# Mutations in an antibody Fv modelled against the exodeoxyribonuclease 7 small subunit

The target is the exodeoxyribonuclease 7 small subunit from Desulfobacteraceae.

Target sequence: MPRKKTFESTLMQLEEIVRELESGTLTLEESIKKFETGMACSKYCLQTLDKTEKKITLLMKDSQGDLVEEPFNHES

Starting Fv, numbered sequentially along each chain: VH: EVQLLESGGGLVQPGGSLRLSCAASGLTLSSYDMTWVRQAPGKGLEWVSGIESDEGDTYYADSVKGRFTISRDNSKNTLYLQMNSLRAEDTAVYYCAKDDPIDFYIDYWGQGTLVTVSS VL: DIQMTQSPSSLSASVGDRVTITCRSSQGIDDYLAWYQQKPEKAPQSLIYAASTLQSGVPSRFSGSGSGTDFTLTISNLQPEDFATYYCQQVKMWPSTFGGGTKVEIK

Predicted complex (target, then binder):
């Protein structure tokens, strides 16, 4: 069974990492490590949003025969 | 400080049962995949069982499937391994481990608890 | 399940040596390969993840390489604190299986 990530689970993990960093209970080394994990979670979420944006763009092109590039809230 | 602290190991007869506990501090267990890893004396590491974050799907090594049950109690921030029908080959130090959410490697290990199965 | 074959099972080396440990998976695992260091009577510690990314605080004399099925851990300029047992683990699939370990001993 492949191990998997989802956008929702990763976003929840990012939120928990932020809470843990704000707790004041971590050593400097633990905080650096946890911050790096948080950046990796954020990168995964941004990459997932970018893939979703490209899929939406492709679906709009298919329905209209041309690529439609219009601004929307997720520009990654 | 992040800590994983195992307890519940000891001497047990073959066919017996034992429940291991892993108390976590400095992290919320339910937000992460959690793993039990064991090491028989003088031997290598063996992956035993894992529980996924969120919905909590569980996985087992073939050597323990049907005899061991991984679970967690979120209100106590504690991971468990229920071990039934114990055999001599289950003798090992058992480690509680936290997996990284992105790259899935074990980023925190407990200190381990010894289980000895002997008549 | 994915079998992990690690070699050698042990090696002897001197301070300053360059040592190489290999790990092979029975199936493709992309870069989902981790390395751990374990000293006697201690829990393992994360060394490398994603095949080649050094864990925070790990000296640059450690390096990891490979993808797919063949992976290598290299320790350049071996130091006294590097005498330990090293394990690989695939983390692509449940169960996330370990290699058999490599004990690095002082010559």
């Amino acid at each position: 069974m492949p191990r998997k990530k989802t956008f929702e689970s990763t976003l929840m993990q990012l939120e928990e990492i932020v809470r843990e960093l704000e707790s004041g209970t971590l050593t400097l080394e633990e905080s650096i490590k946890k911050f790096e994990t948080g950046m990796a979670c954020s990168k995964y979420c941004l990459q997932t949003l970018d893939k979703t944006e490209k899929k939406i763009t492709l679906l709009m092109k298919d329905s209209q025969g041309d690529l439609v590039e219009e601004p929307f809230n997720h520009e990654s | 400080e992040v800590q994983l602290l195992e307890s519940g190991g000891g001497l047990v007869q073959p066919g017996g049962s034992l429940r291991l506990s892993c108390a976590a501090s400095g992290l919320t267990l339910s937000s992460y995949d959690m793993t039990w890893v064991r090491q028989a004396p003088g031997k290598g590491l063996e992956w035993v069982s894992g529980i996924e974050s969120d919905e909590g799907d569980t996985y087992y090594a073939d050597s323990v499937k049907g005899r061991f049950t991984i679970s967690r109690d979120n209100s106590k921030n504690t991971l468990y391994l229920q071990m039934n029908s114990l055999r001599a080959e289950d003798t090992a130090v058992y480690y509680c481990a936290k997996d990284d959410p992105i790259d899935f490697y074990i980023d925190y290990w407990g200190q381990g608890t010894l289980v000895t199965v002997s008549s | 399940d994915i079998q992990m074959t690690q070699s050698p099972s042990s090696l002897s080396a001197s301070v300053g040596d360059r040592v190489t440990i290999t790990c092979r998976s029975s199936q493709g695992i992309d870069d989902y390969l981790a390395w751990y260091q374990q000293k006697p009577e201690k829990a393992p510690q994360s060394l490398i993840y994603a095949a080649s990314t050094l864990q925070s605080g790990v000296p640059s004399r450690f390096s990891g390489s490979g993808s797919g099925t063949d992976f290598t851990l290299t320790i350049s300029n071996l130091q006294p604190e590097d005498f330990a047992t090293y394990y690989c683990q695939q983390v692509k699939m449940w169960p996330s299986t370990f290699g058999g370990g490599t004990k690095v001993e002082i010559k």

All structures and binding changes described here come from a computational model that evaluates predicted interfaces, and none is measured.

Trial 1. For heavy p.Ile102Leu, the predicted effect on binding is unfavorable. In the starting design, heavy Ile102 in CDR-H3 makes a backbone hydrogen bond to target Lys5 and packs against target Lys5, Ala40, Cys41 and Tyr44. Leucine is similarly hydrophobic and differs only in where it branches, but this variant cannot be placed reliably on the target, so there are no new contacts to explain the result. The starting design remains the parent sequence, the design on which the next mutation is made and against which it is judged.

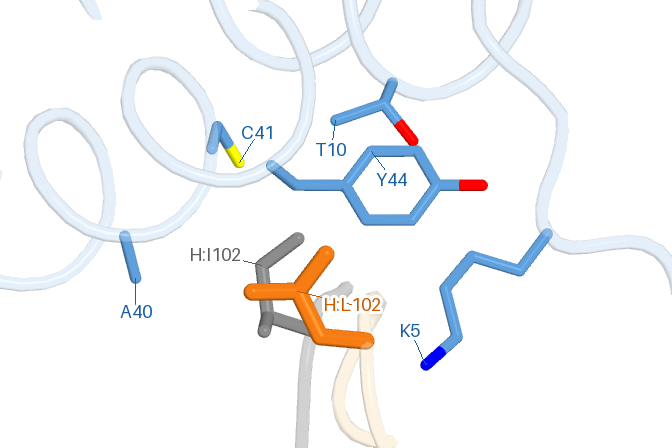
Heavy p.Ile102Leu with target Lys5, Thr10, Ala40, Cys41 and Tyr44; in the close-ups, the old side chain is gray, the new one orange and target residues blue. Each close-up shows one of several predicted models, with close polar atoms joined by dashes; only those that persist from model to model count as bonds in the text.

Trial 2. Light p.Ser56Tyr gives a predicted improvement in binding. Light Ser56 in CDR-L2 only grazes target Glu36, whereas tyrosine lies against target Glu29, Ile32 and Lys33. The ring probably reaches helical surface that serine is too short to cover, including the isoleucine and the aliphatic stem of the lysine. Heavy Asp100 also gains a hydrogen bond to target Thr37. In exchange, heavy Glu1 stops packing on target Glu30, and heavy Asp107 and Tyr108 lose their contacts with target Lys33. The mutation enters the parent sequence.

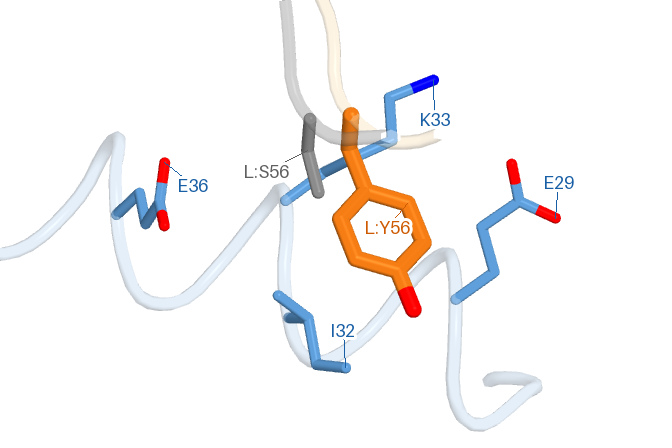
Light p.Ser56Tyr with target Glu29, Ile32, Lys33 and Glu36.

Trial 3. The Fv carrying heavy p.Asp100Asn is predicted to outperform the parent sequence. Both aspartate and asparagine at this CDR-H3 position hydrogen-bond to target Thr37, and the neighboring heavy Pro101 now also packs against target Cys41. A plausible reading is that the neutral amide keeps the bond while avoiding the cost of drawing a charge out of water. Heavy Asn100 is carried forward.

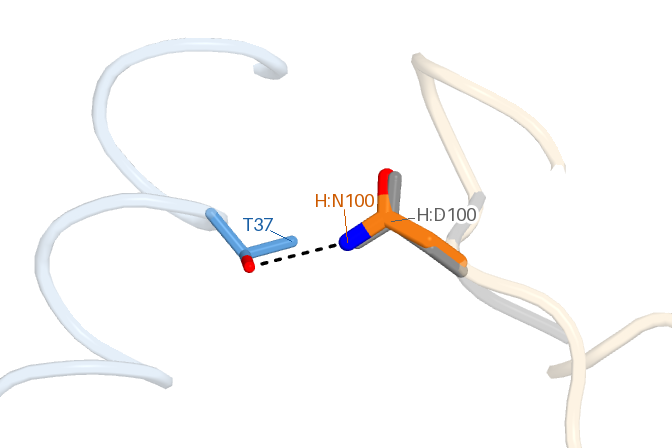
Heavy p.Asp100Asn with target Thr37.

Trial 4. With heavy p.Ser31Asn and light p.Tyr56Ser together, the modelled interface binds far worse. Heavy Ser31 in CDR-H1 makes a backbone hydrogen bond to target Gln13 and packs on target Glu16, and asparagine trades these for packing on target Met12. Light Ser56 has no stable contact, giving up the tyrosine's coverage of target Glu29, Ile32 and Lys33. Heavy Asp99 gains packing on target Arg3, but the contacts of heavy Asn100 with target Thr37 and heavy Pro101 with target Cys41 disappear. Trial 2 suggests that removing the ring contributes, although the two mutations are not separated here. Neither is kept.

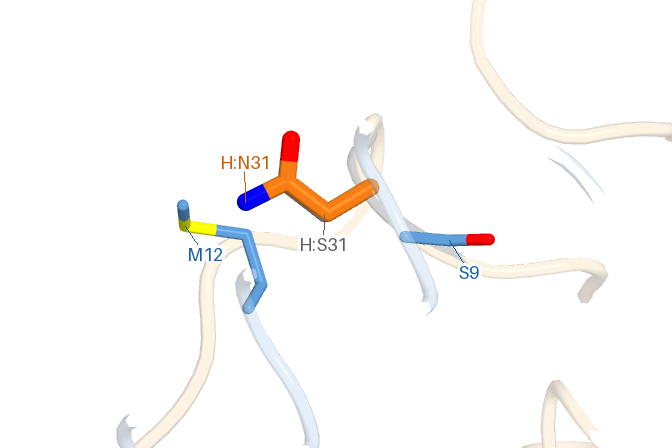
Heavy p.Ser31Asn with target Ser9 and Met12, the earlier binder superposed on the new pose.

Trial 5. For heavy p.Pro101Asn, the computed verdict on binding is unfavorable. Heavy Pro101 in CDR-H3 packs against target Gln13, Thr37 and Cys41, while asparagine only brushes target Lys5 and Gln13. Heavy Ser31 also loses its backbone hydrogen bond to target Gln13. Proline offers a compact nonpolar ring and restrains the loop, and a more flexible polar residue probably supplies neither the fit nor the rigidity. The parent sequence is unchanged.

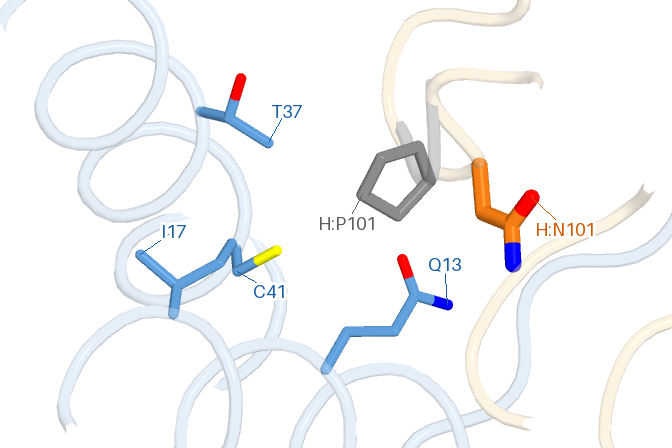
Heavy p.Pro101Asn with target Gln13, Ile17, Thr37 and Cys41.

Trial 6. Heavy p.Ser31Asn combined with heavy p.Tyr108His gives a large predicted impairment of binding. Heavy Asn31 again packs on target Met12 in place of the serine's contacts with target Gln13 and Glu16. In CDR-H3, heavy Tyr108 only skims target Glu30, and histidine makes no lasting contact. As in trial 4, heavy Asp99 gains packing on target Arg3, while heavy Asn100 loses target Thr37 and heavy Pro101 loses target Cys41. The hydrogen bond from heavy Thr28 to target Glu16 goes as well. The repeated pattern suggests that the larger residue at heavy 31 disturbs how the loops sit, but that mutation is not tested alone. Both are discarded.

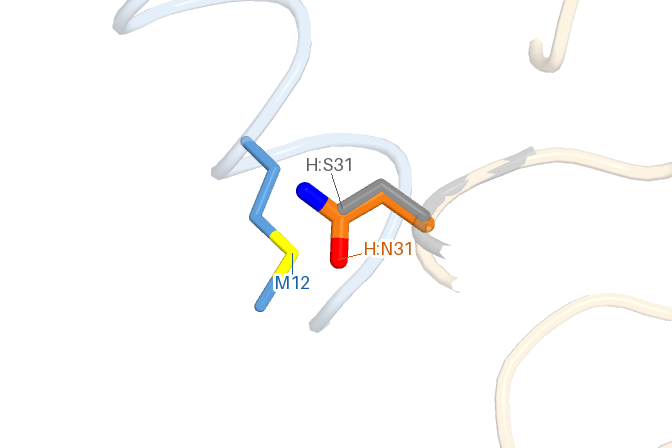
Heavy p.Ser31Asn with target Met12, the earlier binder superposed on the new pose.

Trial 7. The Fv carrying light p.Val91Thr is expected to bind about as well as the parent sequence. Valine and threonine at this CDR-L3 position both make only marginal contact with target Arg3. Heavy Ile102 loses its packing on target Lys5, at no evident cost. The two side chains have nearly the same shape, and the added hydroxyl appears to find no partner on the target. Light Val91 stays.

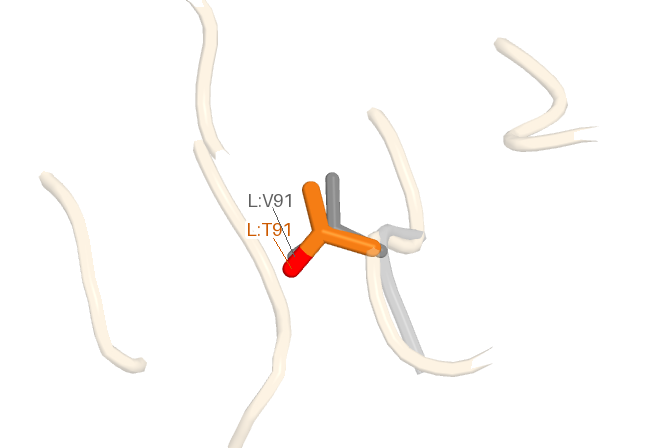
Close-up of light p.Val91Thr, with no target residue near enough to be drawn.

Trial 8. For the light p.Tyr32Gln variant, predicted binding is essentially unchanged. Light Tyr32 in CDR-L1 hydrogen-bonds to target Lys5, whereas glutamine has no persistent contact with the target. The bond therefore seems to add little, perhaps because water can serve a flexible lysine about as well. The parent sequence keeps the tyrosine.

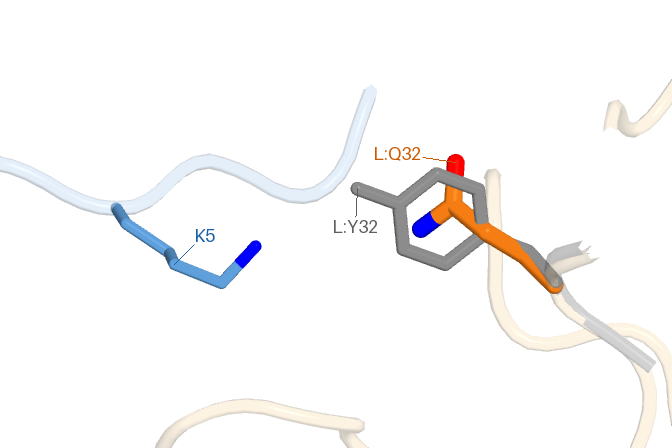
Light p.Tyr32Gln with target Lys5.

Trial 9. For heavy p.Asn100Arg, the modelled effect on binding is unfavorable. Arginine gives up the hydrogen bond to target Thr37, packs on target Gln13 and brings a positive charge close to target Lys34. The Fv shifts on the target. Heavy Thr28 and Ser31 lose their hydrogen bonds to target Glu16 and Gln13, respectively, heavy Tyr32 exchanges packing on target Glu16 for a hydrogen bond to it, and heavy Pro101 gains packing on target Ser9. Excess length and charge repulsion are the likely causes. Of the residues tried here, the short, neutral asparagine fares best, and it is retained.

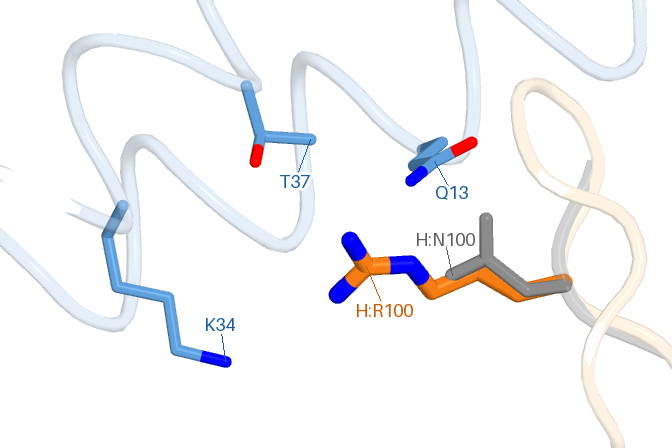
Heavy p.Asn100Arg with target Gln13, Lys34 and Thr37, the earlier binder superposed on the new pose.

Trial 10. Light p.Tyr56Phe makes no appreciable difference to predicted binding. Phenylalanine covers target Glu29, Ile32 and Lys33 just as tyrosine does. Together with trial 2, this suggests that the benefit comes from the ring and that the hydroxyl is dispensable. Light Tyr56 remains in the parent sequence.

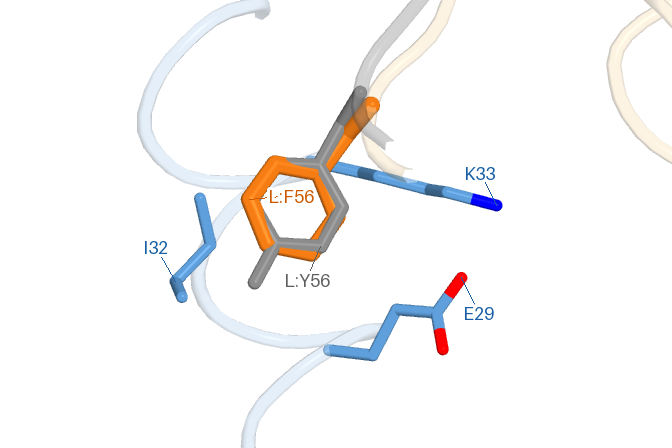
Light p.Tyr56Phe with target Glu29, Ile32 and Lys33.

Trial 11. The Fv carrying heavy p.Asp54Ser is predicted to fall far short of the parent sequence. Heavy Asp54 in CDR-H2 makes only glancing contact with target Ser9 and Met12, and serine is similarly marginal beside target Thr6. The larger changes occur in CDR-H3, where heavy Asn100 loses its hydrogen bond to target Thr37, heavy Pro101 its packing on target Cys41, and heavy Ile102 its backbone hydrogen bond to target Lys5. The local contacts do not explain so large an effect, though the aspartate may help to position the loops indirectly. The mutation is dropped.

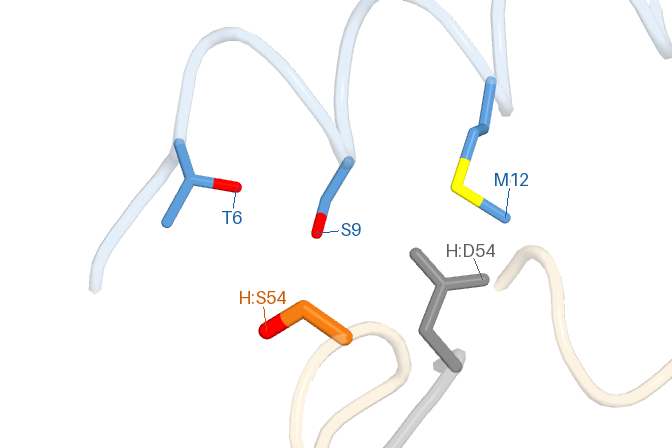
Heavy p.Asp54Ser with target Thr6, Ser9 and Met12.

Trial 12. For the heavy p.Ile102Gly variant, computed binding is much weaker. In the parent sequence, heavy Ile102 makes its backbone hydrogen bond to target Lys5 and packs on target Lys5, Ala40 and Cys41. With glycine, the model finds no dependable binding arrangement. Removing the side chain presumably leaves this largely nonpolar patch unfilled and loosens CDR-H3, although there is no reliable structure to confirm it. The parent sequence stands.

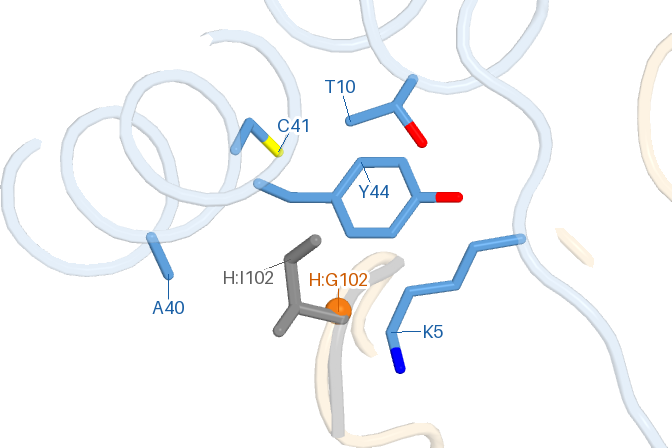
Heavy p.Ile102Gly with target Lys5, Thr10, Ala40, Cys41 and Tyr44, the variant superposed on the earlier design's pose.

Trial 13. For heavy p.Gly26Val together with heavy p.Ile102Leu, the predicted effect on binding is strongly favorable. In CDR-H1, heavy Gly26 only grazes target Glu20 and Leu26, whereas valine packs on target Glu20 and makes a backbone hydrogen bond to target Arg19. Heavy Leu102 preserves the isoleucine's contacts and adds packing on target Thr10 and Tyr44. Heavy Tyr108 now rests against target Glu30 and Lys34, although heavy Lys98 comes close to the like charge of target Lys34. Fuller packing in both loops may account for the gain, but neither mutation can be credited alone. Leucine is unfavorable in trial 1, so its effect may depend on heavy Val26 or on the mutations adopted in between. Both enter the parent sequence.

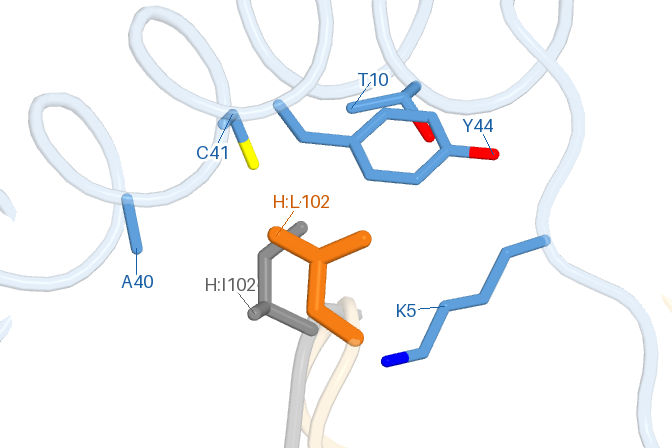
Heavy p.Ile102Leu with target Lys5, Thr10, Ala40, Cys41 and Tyr44.

Trial 14. Heavy p.Tyr32Ile causes a large predicted loss of binding. Heavy Tyr32 in CDR-H1 packs on target Glu16 and hydrogen-bonds to target Glu20, while isoleucine keeps no consistent contact. The backbone hydrogen bonds of heavy Val26 to target Arg19 and heavy Thr28 to target Glu16 are also lost, as is the packing of heavy Ser31 on target Glu16. A shorter side chain without a hydroxyl probably cannot engage this acidic helix face, and the surrounding loop appears to suffer with it. The tyrosine is kept.

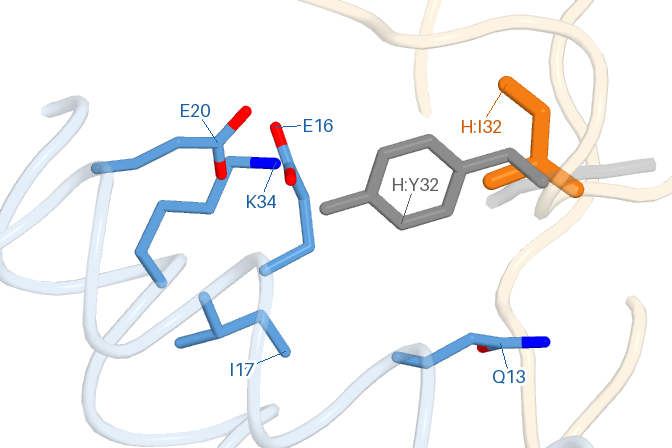
Heavy p.Tyr32Ile with target Gln13, Glu16, Ile17, Glu20 and Lys34.

Trial 15. The Fv carrying heavy p.Val26Gly and heavy p.Asp57Asn is predicted to bind far less well than the parent sequence. Glycine loses the backbone hydrogen bond to target Arg19 and retains only a slight touch on target Glu20. In CDR-H2, heavy Asp57 forms a salt bridge with target Lys4, whereas the uncharged asparagine has no stable contact. Heavy Pro101 loses its packing on target Cys41 and heavy Tyr108 on target Lys34, and the departure of heavy Lys98 from that lysine does not compensate. Either mutation could be responsible, and neither is adopted.

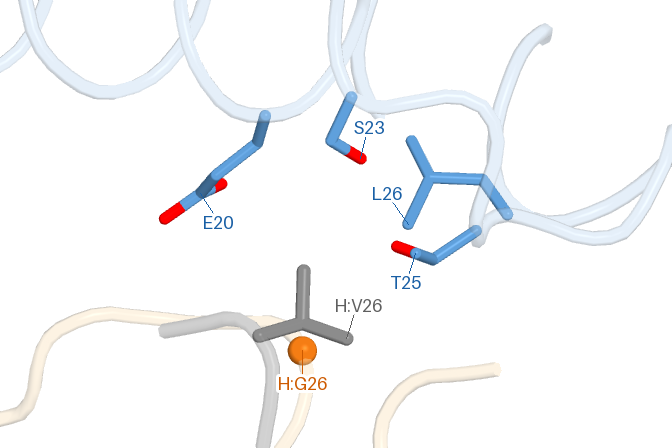
Heavy p.Val26Gly with target Glu20, Ser23, Thr25 and Leu26.

The best design overall is that of trial 13, which carries heavy p.Gly26Val, p.Asp100Asn and p.Ile102Leu and light p.Ser56Tyr. Its interface is modelled with confidence, and it is predicted to bind far better than the starting Fv.

Final sequence: VH: EVQLLESGGGLVQPGGSLRLSCAASVLTLSSYDMTWVRQAPGKGLEWVSGIESDEGDTYYADSVKGRFTISRDNSKNTLYLQMNSLRAEDTAVYYCAKDNPLDFYIDYWGQGTLVTVSS VL: DIQMTQSPSSLSASVGDRVTITCRSSQGIDDYLAWYQQKPEKAPQSLIYAASTLQYGVPSRFSGSGSGTDFTLTISNLQPEDFATYYCQQVKMWPSTFGGGTKVEIK

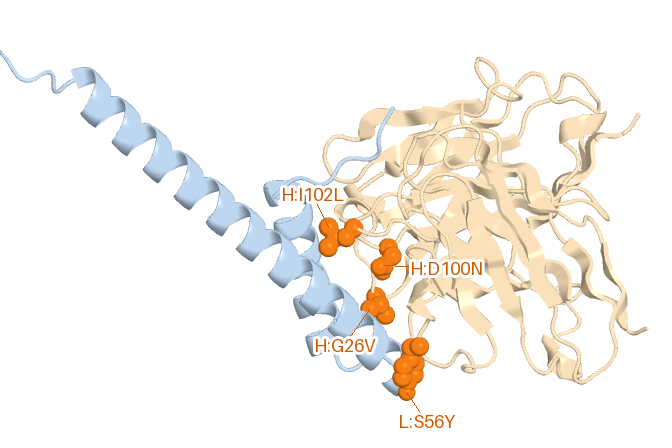
The whole final complex, with the target in pale blue, the binder in pale orange and side chains that differ from the start as orange spheres.

Against the target's helices, the predictions favor a short, neutral hydrogen-bonding residue at heavy 100 for target Thr37, proline at heavy 101, and a bulky aliphatic residue at heavy 102 for the patch around target Ala40, Cys41 and Tyr44. Leucine at heavy 102 is favored only in the later background, alongside heavy Val26. They also favor tyrosine at heavy 32 for target Glu16 and Glu20, and an aromatic ring, either tyrosine or phenylalanine, at light 56 over target Glu29, Ile32 and Lys33.

At the target's basic N-terminus, the final model pairs heavy Asp33 and Asp99 with target Arg3, and heavy Glu52 and Asp57 with target Lys4, while light Lys92, Met93 and Trp94 lie along target Met1 to Arg3. None of these positions is tested individually. Light 32 and 91 tolerate the substitutions tried.

The predictions disfavor arginine at heavy 100, asparagine at heavy 101, glycine at heavy 102, isoleucine at heavy 32 and serine at heavy 54, even though the original aspartate there makes little direct contact. With less certainty, because these changes occur only in pairs, they also argue against asparagine at heavy 31 or 57 and against returning heavy 26 to glycine.